Student: The target is a GNAT family acetyltransferase from Gammaproteobacteria: MRHSSDIQIIEAGPQHIPVIHAMIDALAAHLQLGHERVATEQDLHNALFGPQPQAEVILAYVDEAATGFALFYNNYSTFRGRCGLHLEDLYVEPTWRAHGIGKRLLSHLAWLTLQRGCSRLEWWVLGEDEKAIAFYEALGATAKEEWQIFRLRGEPLQALADTSLH

The starting design is a 79-residue minibinder: SDDDEEYSPLYQRARERIRRLLESGSLTDEEAVDILDAVDDIFPSLADEIIELLREGISDSPIVRKREREIEERRRARQ

The predicted pose of the binder on its target:
């Protein structure tokens, strides 16, 4: 495809940390979460390139411009006995919208999912984000509305941990 | 097949949401182009429907027309 051949997907290296961090800041601002962001470049370096990496990043380039990224990690499904990929962040620079970059990043992740012998690619989206949902449905993704996300953190997490009999 | 595509629950859900967004004027031309490009690979009949809705005067946008031409070129290259 002519426009997708202009988009180059690369695996991030440590030299890309500043541009990834800047794009994460931009994504947080877009979601109106900018003042809640606490991760630093050092936090990101540890997560991606430390002794036990916790996530991976691919970048989309057009010529020398970084136009977007996807941050993702492996997970596991015990009932299927196969891994999956979880997309944590997908971001495209606003001036590069309508160039197929979001689709190109997701297409690469779908390919990588299959190449790793994994059986699903999954992510979360705000329930009221109708435009994002329309885009994901257009790619053939289905919402799993029957599940709820539960999160335990902070003082309640500590309190429950304190009841451990280890 | 195309018939299975048009009656699938996923196709119908995508179609309902996209049509609602187009009818309400909620999509920018850029957002519509990204959705159209995504739809063409998975639901080509829906992509054709979206193109017809855009031609009917919802949007007369150069960026949309450019993407329509790119989709036509891409479909020919798949022969």
């Amino acid at each position: 495809m002519r426009h997708s051949s202009d988009i180059q997907i690369i695996e991030a290296g440590p030299q890309h940390i500043p541009v990834i961090h800047a794009m994460i800041d931009a994504l947080a601002a877009h979601l109106q979460l900018g003042h809640e962001r606490v991760a630093t470049e050092q936090d990101l370096h540890n997560a991606l390139f430390g002794p036990q990496p916790q996530a991976e990043v691919i970048l989309a380039y057009v010529d020398e411009a970084a136009t977007g990224f996807a941050l993702f990690y492996n997970n596991y499904s015990t009932f299927r006995g196969r891994c999956g990929l979880h997309l944590e962040d997908l971001y495209v620079e606003p001036t590069w919208r309508a160039h197929g970059i979001g689709k190109r990043l997701l297409s690469h992740l779908a390919w990588l999912t299959l190449q790793r012998g994994c059986s699903r690619l999954e992510w979360w989206v705000l329930g009221e984000d109708e435009k994002a949902i329309a885009f994901y449905e257009a790619l053939g993704a289905t919402a799993k509305e029957e599940w709820q996300i539960f999160r335990l953190r902070g003082e309640p997490l500590q309190a429950l941990a304190d009841t451990s009999l280890h | 097949s195309d018939d299975d595509e048009e009656y699938s629950p996923l196709y119908q859900r995508a179609r309902e949401r996209i049509r609602r967004l187009l009818e309400s004027g909620s999509l920018t031309d850029e957002e519509a182009v990204d959705i159209l490009d995504a739809v063409d690979d998975i639901f080509p009949s829906l992509a054709d429907e979206i193109i017809e809705l855009l031609r009917e005067g919802i949007s007369d946008s150069p960026i949309v027309r450019k993407r329509e031409r790119e989709i036509e070129e891409r479909r020919r290259a798949r022969q």

How does it sit?

Tutor: All structures and binding outcomes here are computed rather than measured. The binder's first helix pairs Arg17 with target Glu130 and Glu137. Its second lays Ile35, Ala38 and Ile42 across a hydrophobic patch formed by target Phe135, Ala138 and Leu139, while acidic side chains meet target Lys103 and Lys131. Its fourth reaches the target loop around Ala98.

Student: Should the first step, binder edits Leu10→Val/Glu31→Asp, be considered a downgrade?

Tutor: No, it is predicted to be a lateral move. Val10 still rests against target Gly140 and adds Thr142. The shorter Asp31 loses packing against target Lys131 but keeps the salt bridge. The starting design stays.

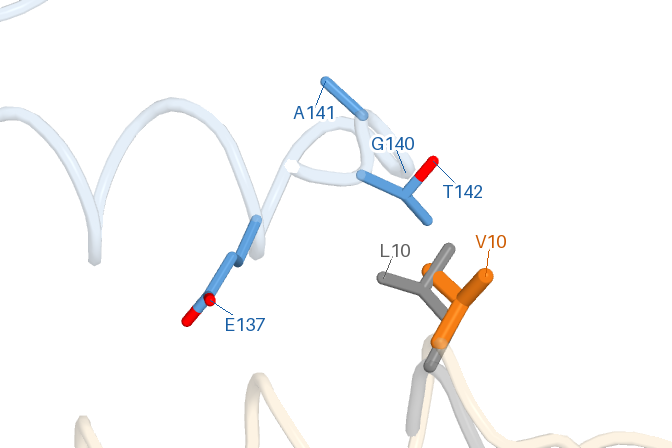
Leu10→Val, with the old side chain gray, the new one orange, and target Glu137, Gly140, Ala141 and Thr142 blue. Dashes in these pictures mark polar contacts in a single prediction; some don't hold up in repeat predictions, and the text doesn't count them.

Student: Would you estimate that Arg17→Gln/Glu70→Thr improves, impairs or maintains binding?

Tutor: It likely impairs predicted binding severely. Neutral Gln17 hydrogen-bonds to the backbone of target Glu130 but gives up arginine's salt bridges and much of its packing. Binder position 70 has no steady contact either way, so losing the arginine is the probable cause.

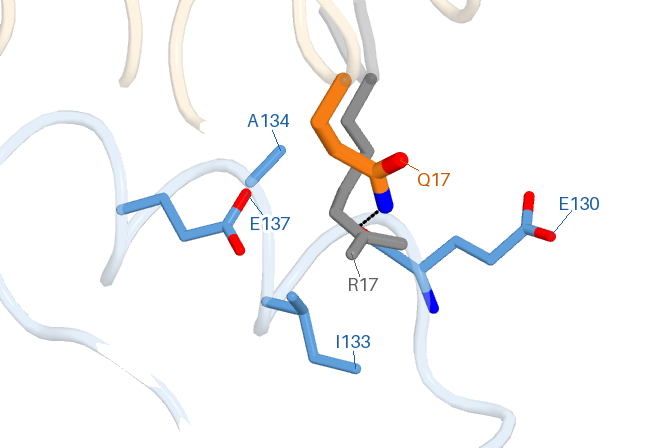
Arg17→Gln beside target Glu130, Ile133, Ala134 and Glu137.

Student: Does Ala14→Tyr/Arg74→Lys give better affinity?

Tutor: No, far poorer predicted affinity. The binder cannot be placed reliably, leaving no new contacts to read. Ala14 lies against target Glu137, where tyrosine may not fit, but that is conjecture.

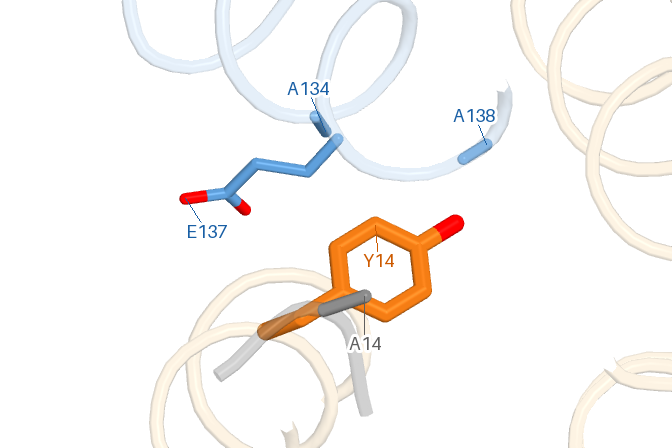
Ala14→Tyr with target Ala134, Glu137 and Ala138.

Student: Is binding preserved with Leu10→Gln/Val39→Ala?

Tutor: Preserved and improved, by prediction. Gln10 exchanges leucine's contact with target Gly140 for a hydrogen bond to Thr142, while the smaller Ala39 draws back from target Ala138. Either the polar bond or the extra room could help. Both edits carry forward.

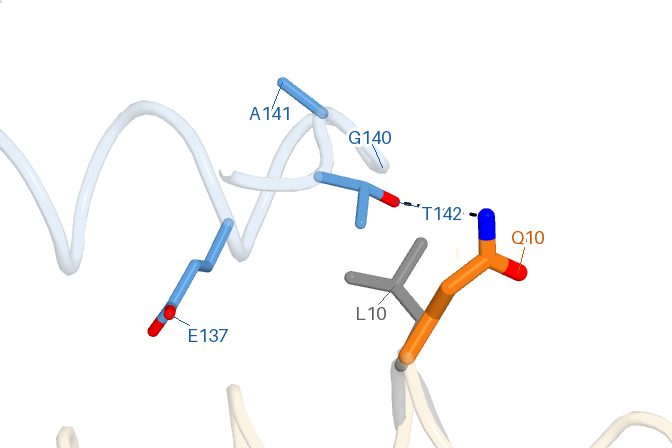
Leu10→Gln near target Glu137, Gly140, Ala141 and Thr142.

Student: Is Ala39→Ser/Ile42→Met a downgrade from the best design so far?

Tutor: No, computed binding is about level. Ser39 only grazes target Ala138, as alanine does. Met42 replaces isoleucine's packing against target Leu139 with light touches along Ala138 to Gly140. Neither edit is kept.

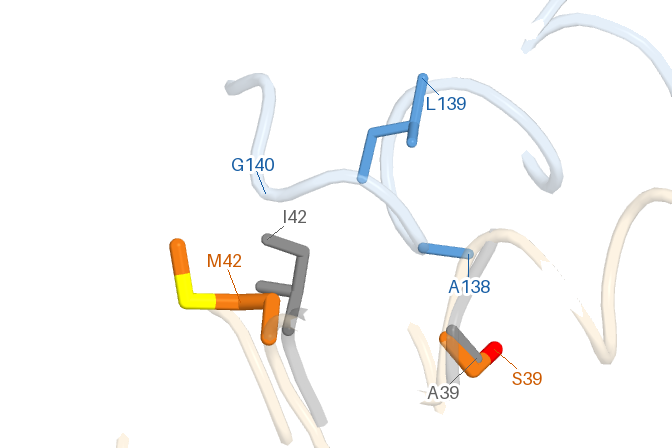
Ala39→Ser/Ile42→Met beside target Ala138, Leu139 and Gly140.

Student: What is your estimate for Lys66→Arg/Arg74→Leu?

Tutor: Binding is expected to hold about steady. Leu74 removes a positive charge near target Lys103, but Arg66 loses a faint touch on target Arg2, and binder Arg67 loses its hydrogen bond to target Ala98. These fourth-helix effects may cancel, and the edits are dropped.

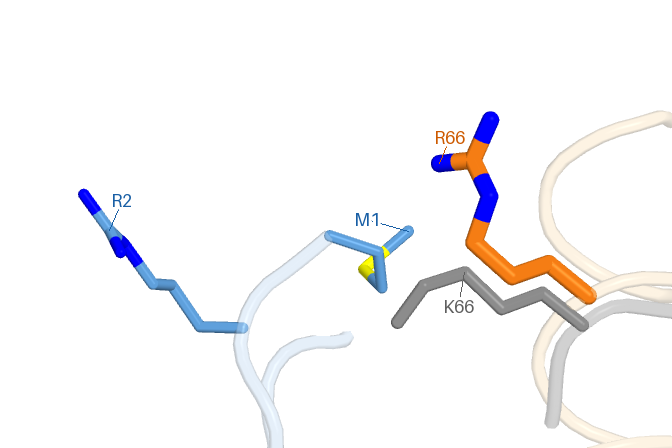
Lys66→Arg with target Met1 and Arg2.

Student: Does Ile63→Leu/Arg67→Leu give better affinity than the best design so far?

Tutor: Yes, better predicted affinity, and both edits carry forward. Yet neither leucine steadily contacts the target: Ile63's light touch on target Ala98 and Arg67's bond to its backbone both disappear. Binder Asp37 trades a backbone hydrogen bond to target Lys103 for packing. The contacts don't explain the gain, though leucine may stabilize the fourth helix.

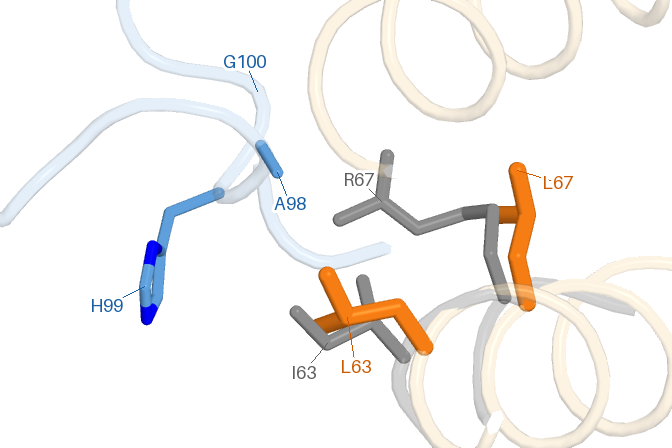
Ile63→Leu/Arg67→Leu near target Ala98, His99 and Gly100.

Student: Does the Asp34→Glu/Ile42→Val variant preserve binding?

Tutor: Yes, modelled binding is essentially preserved. The longer Glu34 keeps aspartate's contacts with target Phe135 and the Ala98 backbone, and now leans on Ala98 as binder Val33 lets go. Val42 still meets target Leu139. The best design so far stands.

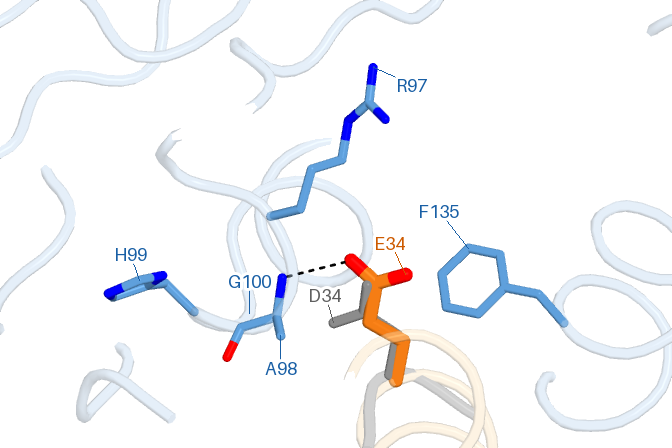
Asp34→Glu with target Arg97, Ala98, His99, Gly100 and Phe135.

Student: Should Ala39→Gly/Arg75→Phe count as a downgrade?

Tutor: Yes, a large predicted downgrade. Gly39 still skims target Ala138, and binder position 75 remains without a steady partner. However, binder Asp34 loses its hydrogen bond to target Ala98 and its contact with Phe135. Flexible glycine may loosen the second helix, although Phe75 could also contribute.

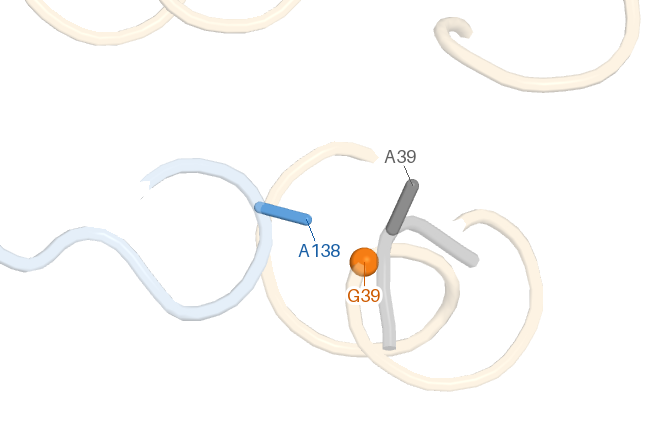
Ala39→Gly beside target Ala138.

Student: Would Glu23→Lys/Ser26→Glu improve, impair or maintain binding?

Tutor: It is predicted to maintain it, and neither edit is retained. Binder position 23 has no lasting contact with either charge. In the adjoining loop, position 26 bonds to target Lys131 through its backbone, which glutamate supplies just as serine does.

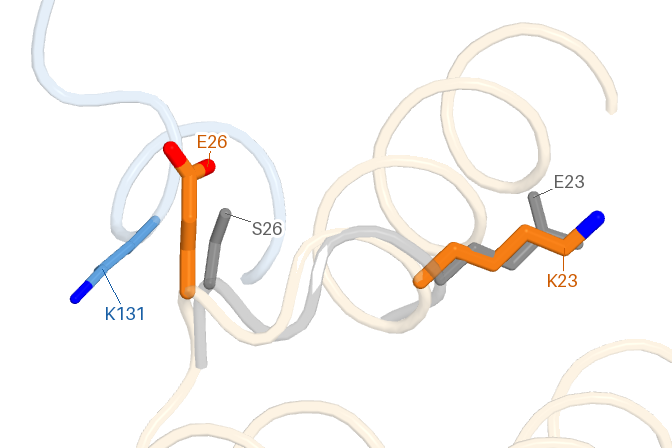
Glu23→Lys/Ser26→Glu with target Lys131.

Student: Does Ser26→Ala/Ile42→Val raise affinity?

Tutor: No, computed affinity is about equal, so nothing changes. Ala26 keeps the backbone bond to target Lys131, suggesting that serine's hydroxyl is dispensable. Valine, branched like isoleucine but smaller, again reaches target Leu139.

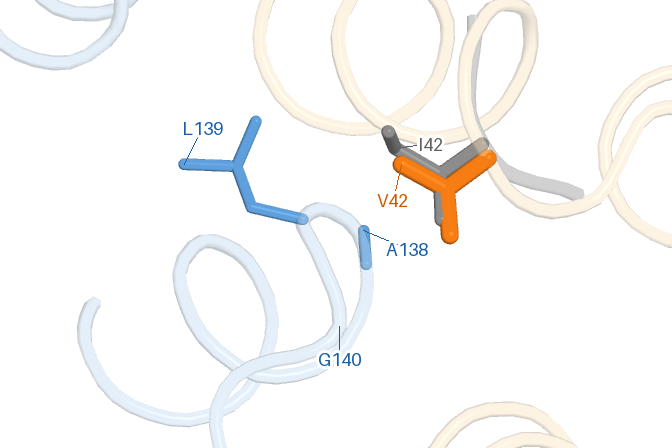
Ile42→Val beside target Ala138, Leu139 and Gly140.

Student: Is binding preserved with Glu31→Asp/Ile42→Phe?

Tutor: No, predicted binding is reduced. Asp31 keeps only the salt bridge to target Lys131. Phe42 still contacts target Leu139, but binder Asp37 loses its packing against target Lys103. Since Asp31 is tolerated in an earlier pairing, the bulky ring is the likelier cause.

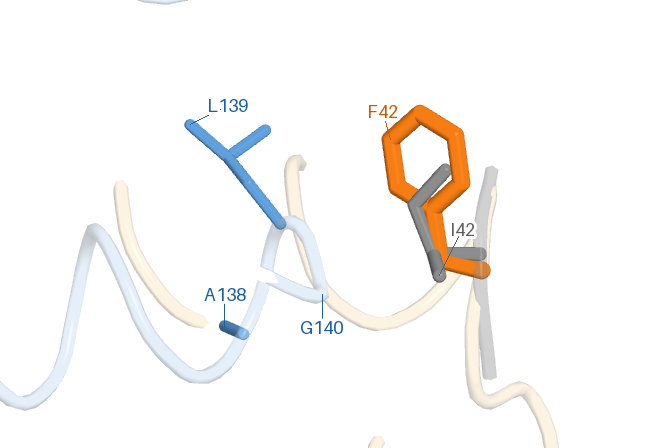
Ile42→Phe beside target Ala138, Leu139 and Gly140.

Student: Would you call Glu30→Lys/Lys66→Met a downgrade?

Tutor: Yes, the prediction is a downgrade. Glu30 sits against target Ala98, whereas Lys30 only brushes it and His99. Met66 loses a marginal contact with target His3. A positive charge may be unwelcome by the loop carrying target Arg97, but neither edit appears alone.

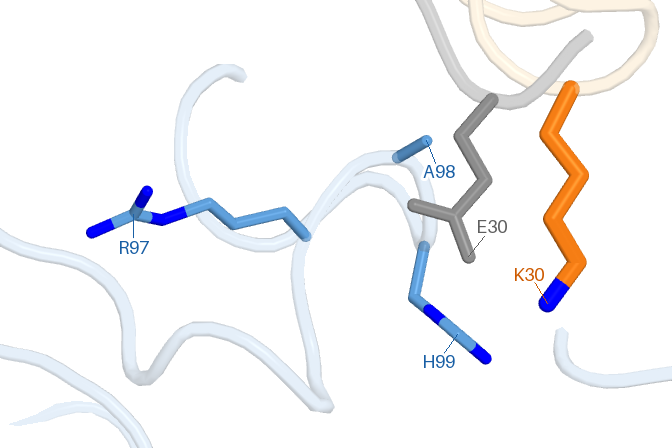
Glu30→Lys near target Arg97, Ala98 and His99.

Student: How would you estimate the effect of Ile42→Tyr/Glu70→His?

Tutor: It is expected to impair binding greatly. Tyr42 spreads from target Leu139 onto Gly140, and binder Asp37 loses both its packing and its salt bridge with target Lys103. By now Glu70 hydrogen-bonds to target His3, and His70 gives that up to touch target Met1. The ring may displace the second helix, but either edit could be costly.

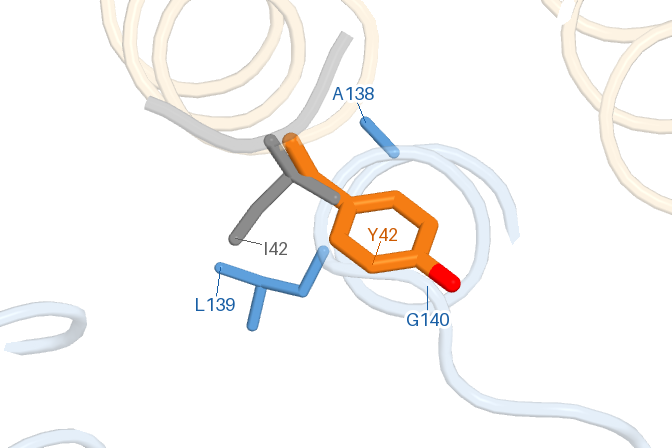
Ile42→Tyr beside target Ala138, Leu139 and Gly140.

Student: Does Asp37→Glu/Ile42→Val bring better affinity?

Tutor: No, poorer predicted affinity. Glu37 lies against target Lys103 and gains a backbone hydrogen bond to it, but the salt bridge is gone. Val42 keeps its contact with target Leu139 and is tolerated in other pairings, so glutamate's extra length probably misplaces the charge.

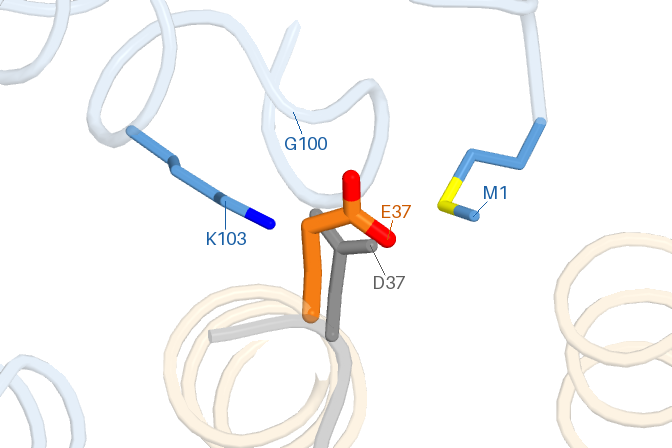
Asp37→Glu with target Met1, Gly100 and Lys103.

Student: Is binding preserved in the Arg20→His/Glu73→Leu variant?

Tutor: Yes, essentially preserved in the prediction, and the edits are not adopted. His20 reduces a salt bridge with target Glu130 to a slight touch, perhaps affordable because binder Arg17 still pairs there. Binder position 73 has no stable contact before or after.

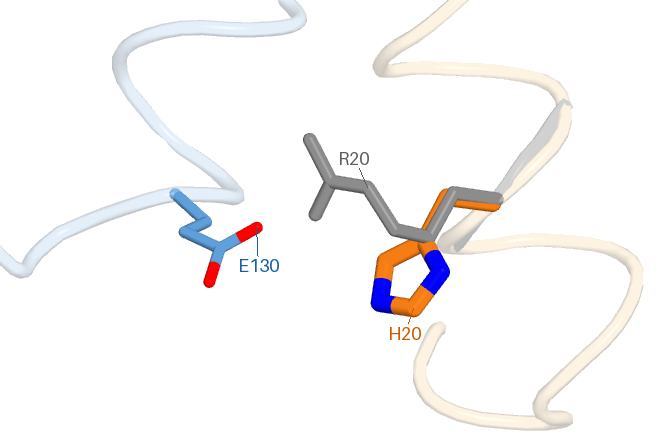
Arg20→His beside target Glu130.

Student: Which design is best overall?

Tutor: The one carrying Leu10→Gln/Val39→Ala/Ile63→Leu/Arg67→Leu. Its predicted binding is far better than the starting design's, and its interface is modelled with confidence.

Its sequence is: SDDDEEYSPQYQRARERIRRLLESGSLTDEEAVDILDAADDIFPSLADEIIELLREGISDSPLVRKLEREIEERRRARQ

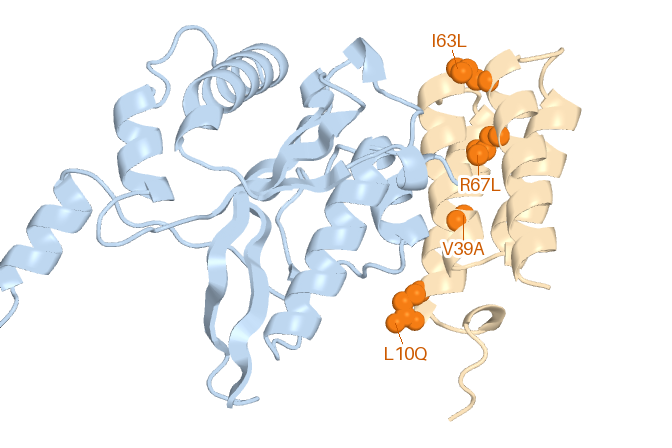
The final complex, with the target pale blue, the binder pale orange and side chains that differ from the start as orange spheres.

Student: What does this target want from a binder?

Tutor: The predictions favor a compact hydrophobic center flanked by matched charges. Binder Ile35, Ala38 and Ile42 cover the target helix around Phe135 and Leu139. Around them, binder Arg17 pairs with target Glu130 and Glu137, an acid at binder position 31 with target Lys131, and binder Asp37 and Asp41 with target Lys103. Acids at binder positions 30 and 34 suit the target's Ala98 loop.

Within the binder, Gln10 with Ala39 and Leu63 with Leu67 are favored as pairs, while positions 20 and 26 look permissive and 42 accepts valine or methionine. Because the edits come in pairs, individual blame is inferred, but the predictions argue against losing Arg17, lengthening Asp37, or placing an aromatic ring at 14 or 42, lysine at 30 or glycine at 39.